# Antibody swaps against an F420-dependent oxidoreductase

The target is a TIGR03667 family, PPOX class F420-dependent oxidoreductase from Actinomycetes. The site spans a strand, helices and neighboring loops, mixing hydrophobic side chains with exposed backbone and basic residues.

Target sequence: MTFEMTDQVLRRLTDDTLVWLTTVTPSGRPAPRLVWFMWLDGASDPSQDAARLAPSRSACLIYSQPGAAKLRHIAVNDRVTLNFNSNELGGDAIVLAGRAELVPDAPSAAEVPGLLAKYAEMLAAIGMTAEHFTGTYTVAMRVIPDHAWTVSA

Starting antibody Fv: VH: QVQLQQSGPRLVRPSQTLSLTCAISGDSVDSLLLGWSWIRQSPSRGLEWLGRTLPAYDWYNDYAVSVKSRITVNPDTSRNQFTLQLNSVTPEDTALYYCARFRLEIGLFYLDYWGQGTLVTVSS VL: QSALTQPASVSGSPGQSITISCTGTSSNIGANNYVSWYQQHPDKAPKVLLYDVSTRLSGVSSRFSGSKSGNTASLTISGLQAEDQADYHCSSFVPEKGFVFGGGTKLTVL

The predicted pose of the binder on its target:
Amino acid sequence: MTFEMTDQVLRRLTDDTLVWLTTVTPSGRPAPRLVWFMWLDGASDPSQDAARLAPSRSACLIYSQPGAAKLRHIAVNDRVTLNFNSNELGGDAIVLAGRAELVPDAPSAAEVPGLLAKYAEMLAAIGMTAEHFTGTYTVAMRVIPDHAWTVSA
Amino acid sequence: QVQLQQSGPRLVRPSQTLSLTCAISGDSVDSLLLGWSWIRQSPSRGLEWLGRTLPAYDWYNDYAVSVKSRITVNPDTSRNQFTLQLNSVTPEDTALYYCARFRLEIGLFYLDYWGQGTLVTVSS
Amino acid sequence: QSALTQPASVSGSPGQSITISCTGTSSNIGANNYVSWYQQHPDKAPKVLLYDVSTRLSGVSSRFSGSKSGNTASLTISGLQAEDQADYHCSSFVPEKGFVFGGGTKLTVL
């Protein structure tokens, strides 16, 4: 990791439930969408699954539906950004740039510690059960950040 | 003013794909607090919910069991619309089709804005 | 076969109260309060009146009220007026099944 991990960035990675993932289409168009994510600090979780999910010590884990466009995009161009919404005045803004890749043979989202708990309220709001979520979002990808732009809160 | 404007063919032959479009004005199809459904109505079945799409978590889709193997609901953010595709139709799919909006809040599952309806006949 | 059972028709005179029942099961109406009611005039799309069993949408007359007991939800219209003549549909939202509807009730105002 070649960018500075500030307390601000770590707080948003830990606490926020939504992030804008921008991928690049085959024609070169930026394509943003909101995703759910889990920040993995490989140093704090020595399990075999954690090493497989975040082999470079830290990564942003994202579960996706099979056949989602973002999966096709990163297969061709793995450069992505993760953008966190600012506050109402444009403060507390964070953009992370990095590379995305699929995680082969990933565990179910249900087997990732804390993931379902992080999204329990969101699942209830959209009328989706945890079982339906984990059976639908079966493809894991990860984003390894290498650069950040921030605006203080 | 939110408005849902439907378009699509009114006659479809058996075994073909029924395709309908719902254009949205006064809202954004990708609003995180909203979702988008297709419902149909016939004398024999009354109102029947078919499926929904919503922007939460990169477009979640949810379909009624009765049509799950044949249905697709897709958003189109560039045109601010969403579509219904129902494959392999039979005369039993003849109905008045509606698109509708719902709000995403815990416990608030109702359809507050509806399109004008499209009567689709499936026959030879 | 509708998942929820409503009477096919009800009638009443101006000024009277009427109640439309909507009977489901312990897996839909009995499981939660995700019950809504829709009014549909001829050749028009349905319009939501109530959600969460009894909460009225903004602009809906207080003459419309809702309740639930066990597996049965009810819509009551008091002070019946000519413009209340319409079809009425109940609905229950069931996670992983979506919205399920009753068969509809035609209300005639005599």

Antibody residues are marked HC (heavy chain) or LC (light chain) and numbered sequentially along each chain. All structures and outcomes here are computed, and none is an experimental measurement. Each design is built on and compared with the baseline, the best design so far.

## LC F93->R

What does arginine do at this CDR-L3 position? Predicted affinity falls steeply. LC F93 rests on target G127, and the variant has no reliable pose. A flat ring probably suits the exposed glycine backbone better than a flexible, charged chain.

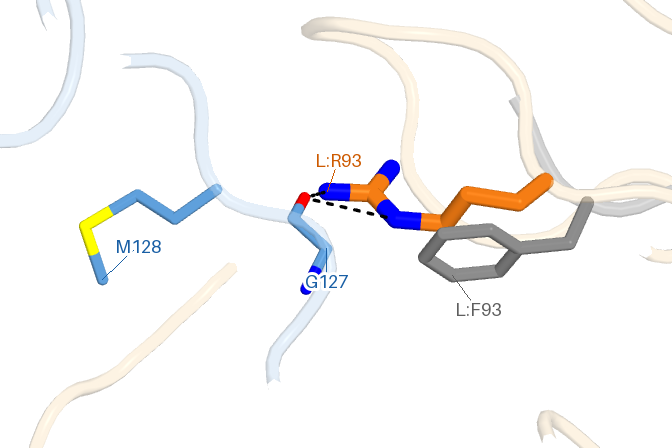
LC F93->R is shown near target G127 and M128, with the old side chain gray, the new one orange and target residues blue. These views use one predicted model apiece and draw its polar contacts as dashes; some don't hold up in repeat predictions, and the text doesn't count them.

## HC E105->V

How does valine fare in place of this CDR-H3 glutamate? It is strongly disfavored by the calculation. HC E105 only grazes target A125 and the variant cannot be placed with confidence, so the contacts do not explain the loss.

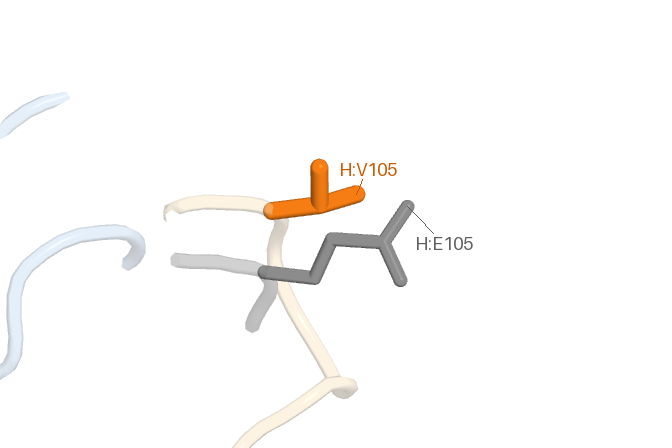
HC E105->V is shown with no target residue close enough to draw.

## HC E105->Y

And tyrosine at the same position? This design underperforms badly in silico, with no dependable pose. Since both small and large uncharged replacements lose, the glutamate's charge may matter indirectly.

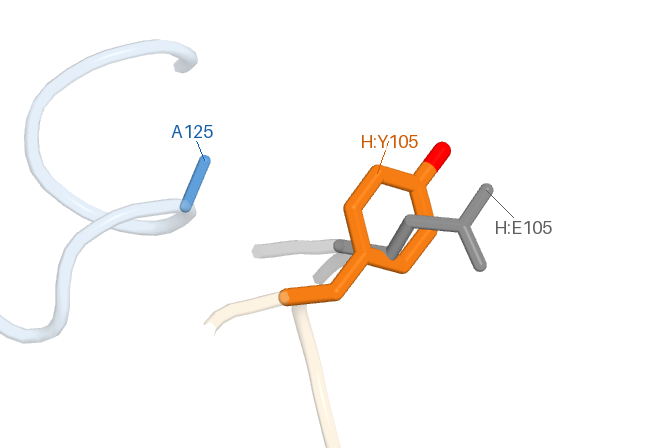
HC E105->Y is shown near target A125.

## HC Y60->S

What follows when this CDR-H2 tyrosine becomes serine? Predicted affinity drops sharply. HC Y60 lies against target M128 and H132 and hydrogen-bonds to the histidine. The new pose is uncertain, but serine is presumably too short for either job.

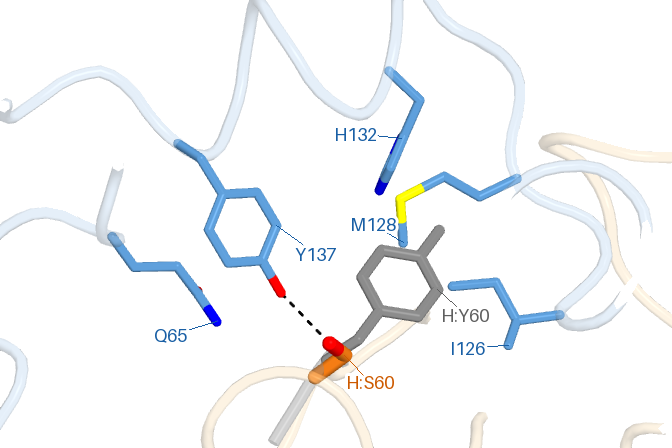
HC Y60->S is shown with target I126, M128, H132 and Y137.

## HC R52->E

What does reversing this CDR-H2 charge do? The calculation heavily disfavors it and settles on no clear pose. HC R52 donates a hydrogen bond to the backbone of target I126. Glutamate cannot do so, which may account for the loss.

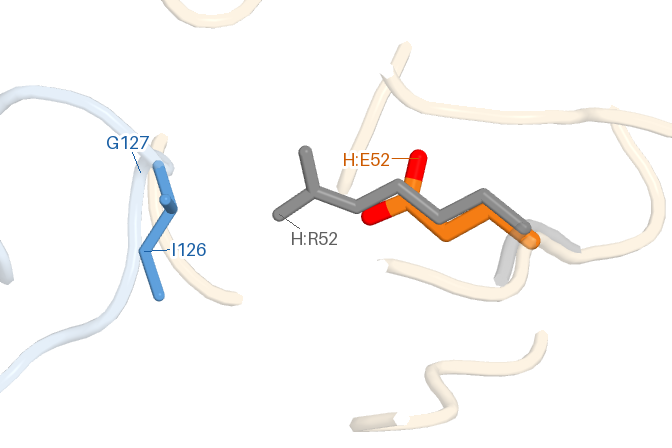
HC R52->E is laid onto the earlier pose, beside target I126 and G127.

## LC E96->D

Does shortening this CDR-L3 acid matter? Predicted affinity rises, and the design becomes the baseline. LC D96 keeps the glutamate's hydrogen bond to target T129 and its packing against T129 and H132, while adding bonds to the backbone of target G127 and T129. The shorter chain seems to let the loops draw closer. Elsewhere, HC L32 gains contact with target L18, and HC W59 loses its backbone bond to target Q65.

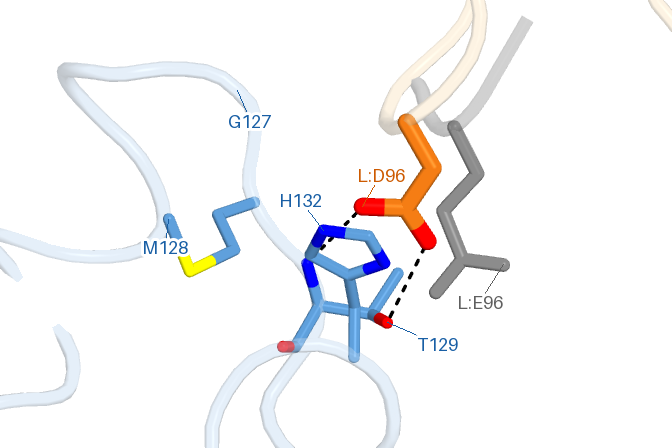
LC E96->D is shown with target G127, M128, T129 and H132.

## HC Y60->F + HC E105->T

How do phenylalanine in CDR-H2 and threonine in CDR-H3 fare together? They underperform by a wide margin in silico, leaving no trustworthy pose. Phenylalanine lacks the hydroxyl for bonding to target H132, and threonine removes the charge near target A125. Either swap could be responsible.

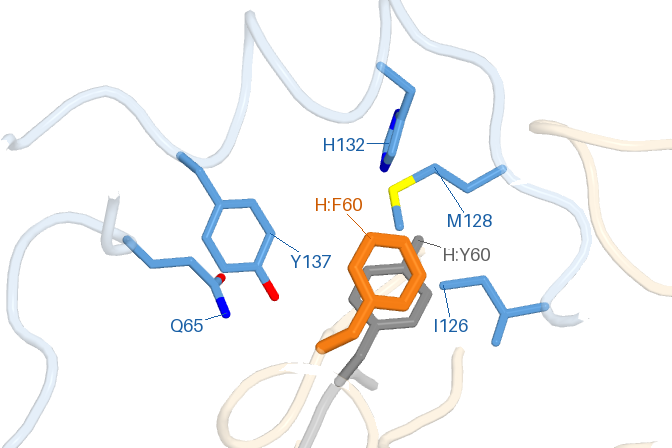
HC Y60->F is shown with target I126, M128, H132 and Y137.

## HC D58->F

What if this CDR-H2 aspartate becomes phenylalanine? A large fall in predicted affinity follows. In the baseline, HC D58 forms salt bridges with target R33 and K70 and a backbone bond with target L34. The variant's placement is unresolved, but a nonpolar ring likely suits this basic patch poorly.

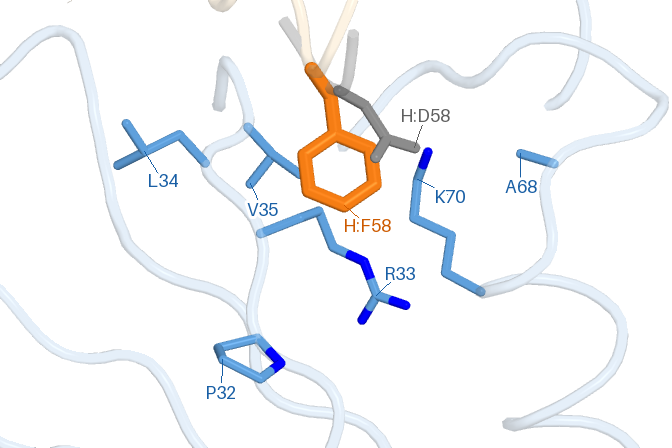
HC D58->F is laid onto the earlier pose, near target R33, L34 and K70.

## HC Y57->F + HC L104->W

What comes of phenylalanine in CDR-H2 with tryptophan in CDR-H3? The pair is strongly disfavored by the calculation, and no convincing pose emerges. HC Y57 loses the hydroxyl that bonds to the backbone of target Y63, while tryptophan may crowd target I126, where HC L104 sits. Their effects cannot be separated.

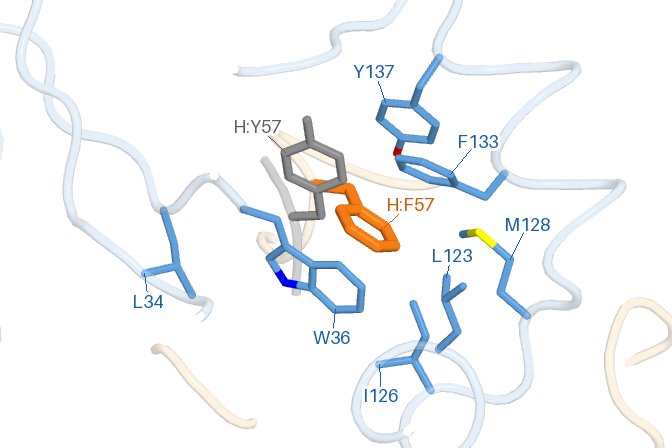
HC Y57->F is shown with target L34, W36, F133 and Y137.

## HC L32->I + HC R52->L

How about isoleucine in CDR-H1 with leucine in CDR-H2? Predicted affinity falls far below the baseline, and the pose is uncertain. Isoleucine's branching may disturb the fit against target L18 and L34, and leucine cannot replace the arginine's bond to target I126. Neither swap is tested alone.

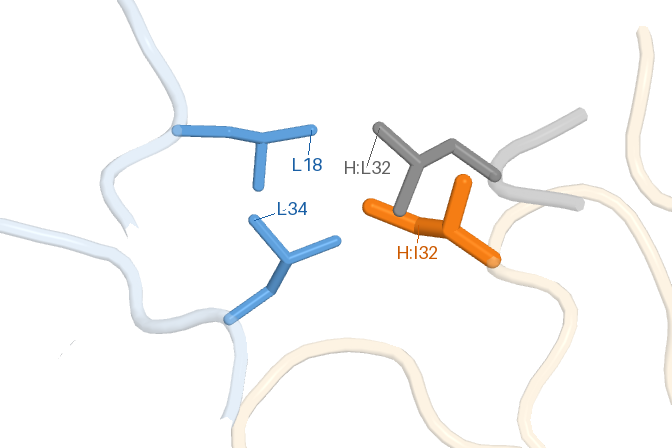
HC L32->I is shown with target L18 and L34.

## HC L32->Y + HC Y57->V

What happens when CDR-H1 gains a tyrosine and CDR-H2 trades one for valine? The design outperforms in silico, and both swaps enter the baseline. HC Y32 keeps the leucine's contacts with target L18 and L34, reaches target M122 and hydrogen-bonds to target W36.

HC V57 retains packing against target W36 and Y137 and the backbone bond to Y137, but gives up target V35, Y63 and F133. HC W59 regains its bond to target Q65, while HC D58 loses its salt bridge to target R33 and its backbone bond to target L34. The gain belongs to the pair.

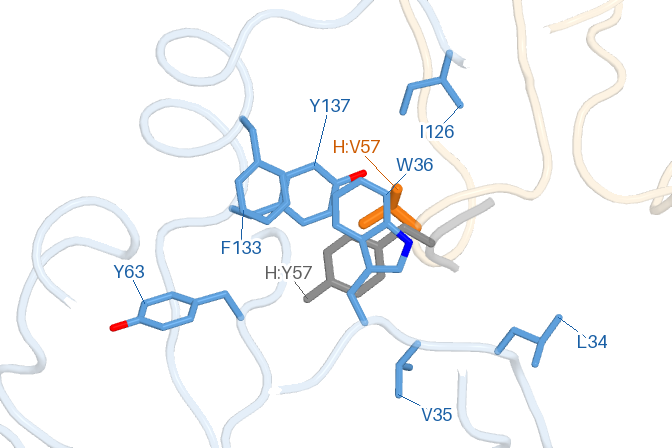
HC Y57->V is shown with target V35, W36, Y63, F133 and Y137.

## HC V57->Y

What if tyrosine returns here while HC Y32 stays? The calculation strongly disfavors it. HC Y57 recovers its former contacts, but HC Y32 loses target L18, M122 and the bond to W36. The rings apparently compete around target W36, suggesting that valine leaves room for HC Y32 to settle.

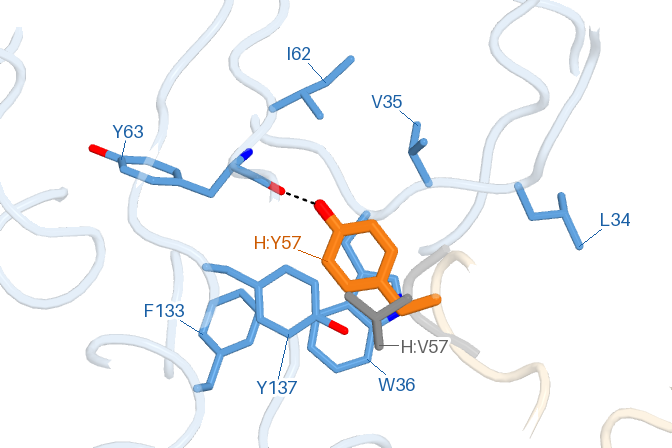
HC V57->Y is shown with target V35, W36, Y63, F133 and Y137.

## HC L104->R + LC D96->F

What do arginine in CDR-H3 and phenylalanine in CDR-L3 do together? Predicted affinity falls, and the antibody adopts a different pose. HC R104 meets target L102 instead of I126, while LC F96 lies against target R52, P104 and D105, with a backbone bond to the last. Losing the aspartate's bonds around target T129 may contribute, though neither swap is isolated.

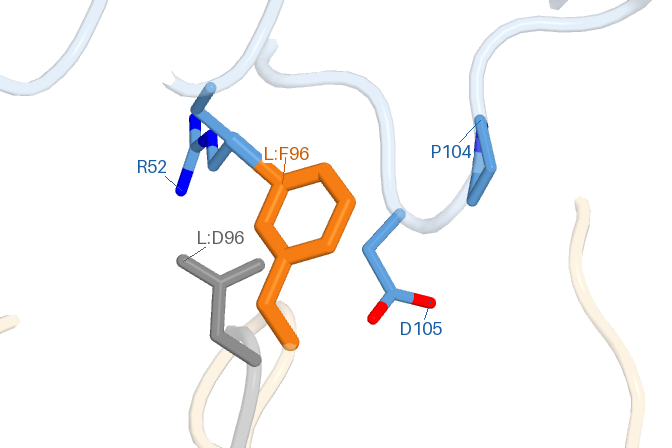
LC D96->F is shown near target R52, P104 and D105, with the old binder laid onto the new pose.

## HC W59->Y + LC D96->G

How do tyrosine in CDR-H2 and glycine in CDR-L3 compare with the baseline? They underperform severely in silico. HC Y59 only brushes target R33 and Q65, without the tryptophan's backbone bond. LC G96 keeps the backbone bond to target G127 but loses target T129 and H132.

HC Y32 also loses target L18, M122 and its bond to W36. New contacts from HC V57, D58 and Y60 to target I126, Q65 and T136, respectively, apparently do not compensate. Either swap may drive the loss.

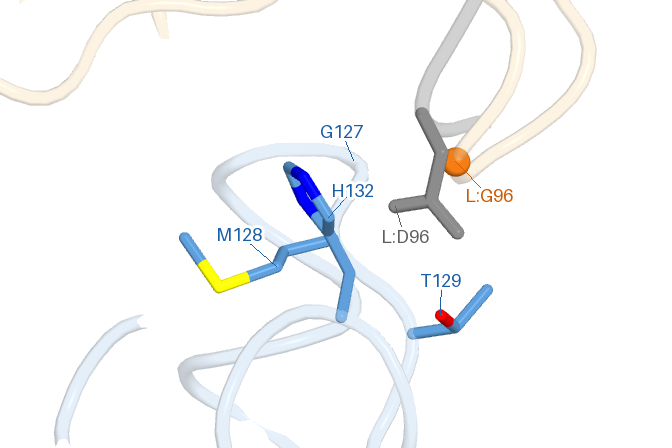
LC D96->G is shown with target G127, M128, T129 and H132.

## HC F102->R

What does arginine do in place of this CDR-H3 phenylalanine? Predicted affinity rises sharply, making this the baseline. HC F102 has no steady target contact, whereas HC R102 hydrogen-bonds to the backbone of target A125 and I126. These residues end a helix, where exposed carbonyls plausibly welcome a positive donor. HC R52 and Y60 gain packing against target I126 and Y137, respectively, while HC F109 loses target A125.

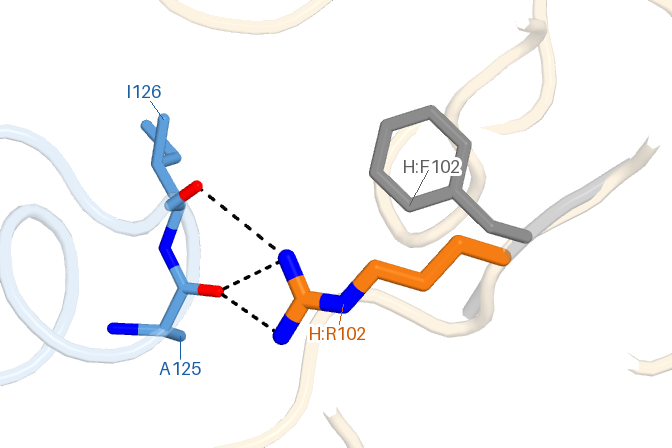
HC F102->R is shown with target A125 and I126.

## HC D58->Q

What is the effect of glutamine at this CDR-H2 position? It is disfavored by the calculation. HC Q58 touches target V35 and bonds to the backbone of target Y63, but the salt bridge to target K70 becomes an ordinary hydrogen bond. HC W59 loses its bond to target Q65, although HC V57 gains target F133 and HC I106 gains target E121. As with phenylalanine here, losing the negative charge seems costly.

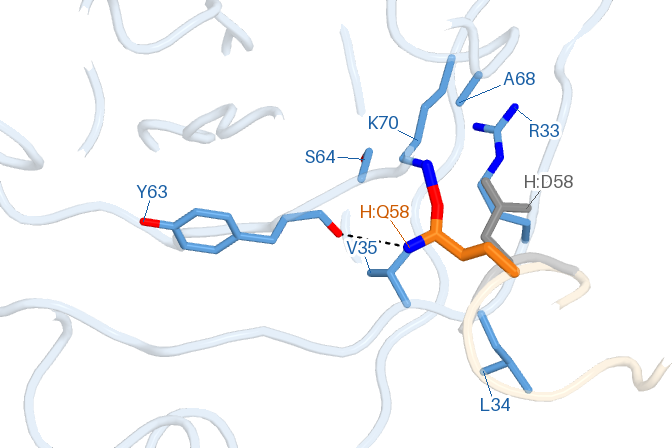
HC D58->Q is shown with target R33, V35, Y63 and K70.

## LC E96->D + HC L32->Y + HC Y57->V + HC F102->R

Which design ranks highest overall? The one carrying these swaps, which far outperforms the start in silico and has a confidently predicted interface.

Final sequence: VH: QVQLQQSGPRLVRPSQTLSLTCAISGDSVDSYLLGWSWIRQSPSRGLEWLGRTLPAVDWYNDYAVSVKSRITVNPDTSRNQFTLQLNSVTPEDTALYYCARRRLEIGLFYLDYWGQGTLVTVSS VL: QSALTQPASVSGSPGQSITISCTGTSSNIGANNYVSWYQQHPDKAPKVLLYDVSTRLSGVSSRFSGSKSGNTASLTISGLQAEDQADYHCSSFVPDKGFVFGGGTKLTVL

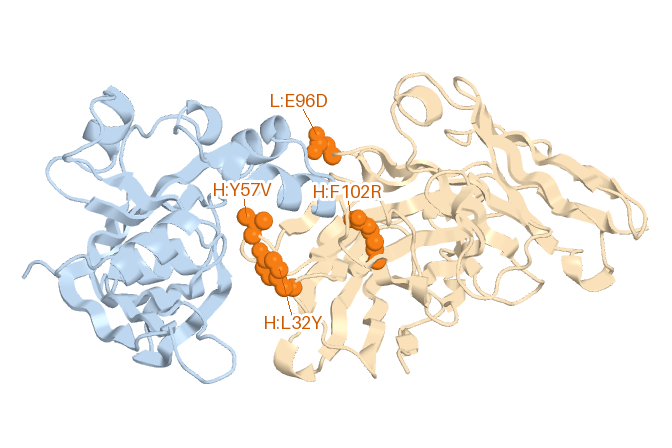
The whole final complex is shown with the target pale blue, the binder pale orange and side chains that differ from the start as orange spheres.

What does this target want from a binder? The predictions favor hydrogen-bond donors, HC R52 and R102, facing the backbone where the target helix ends at I126. Along the following stretch, they favor a short acid, LC D96, at target T129, and aromatic rings, LC F93 and HC Y60, against target G127, M128 and H132. Around target W36 they prefer large HC Y32 paired with small HC V57, and beside target K70 the negative charge of HC D58.

They argue against tyrosines at both HC 32 and HC 57, removing the acids at HC 58 or LC 96, shrinking HC Y60, reversing the charge of HC R52 or putting arginine at LC 93. They also favor keeping HC E105, even though it makes little contact with the target.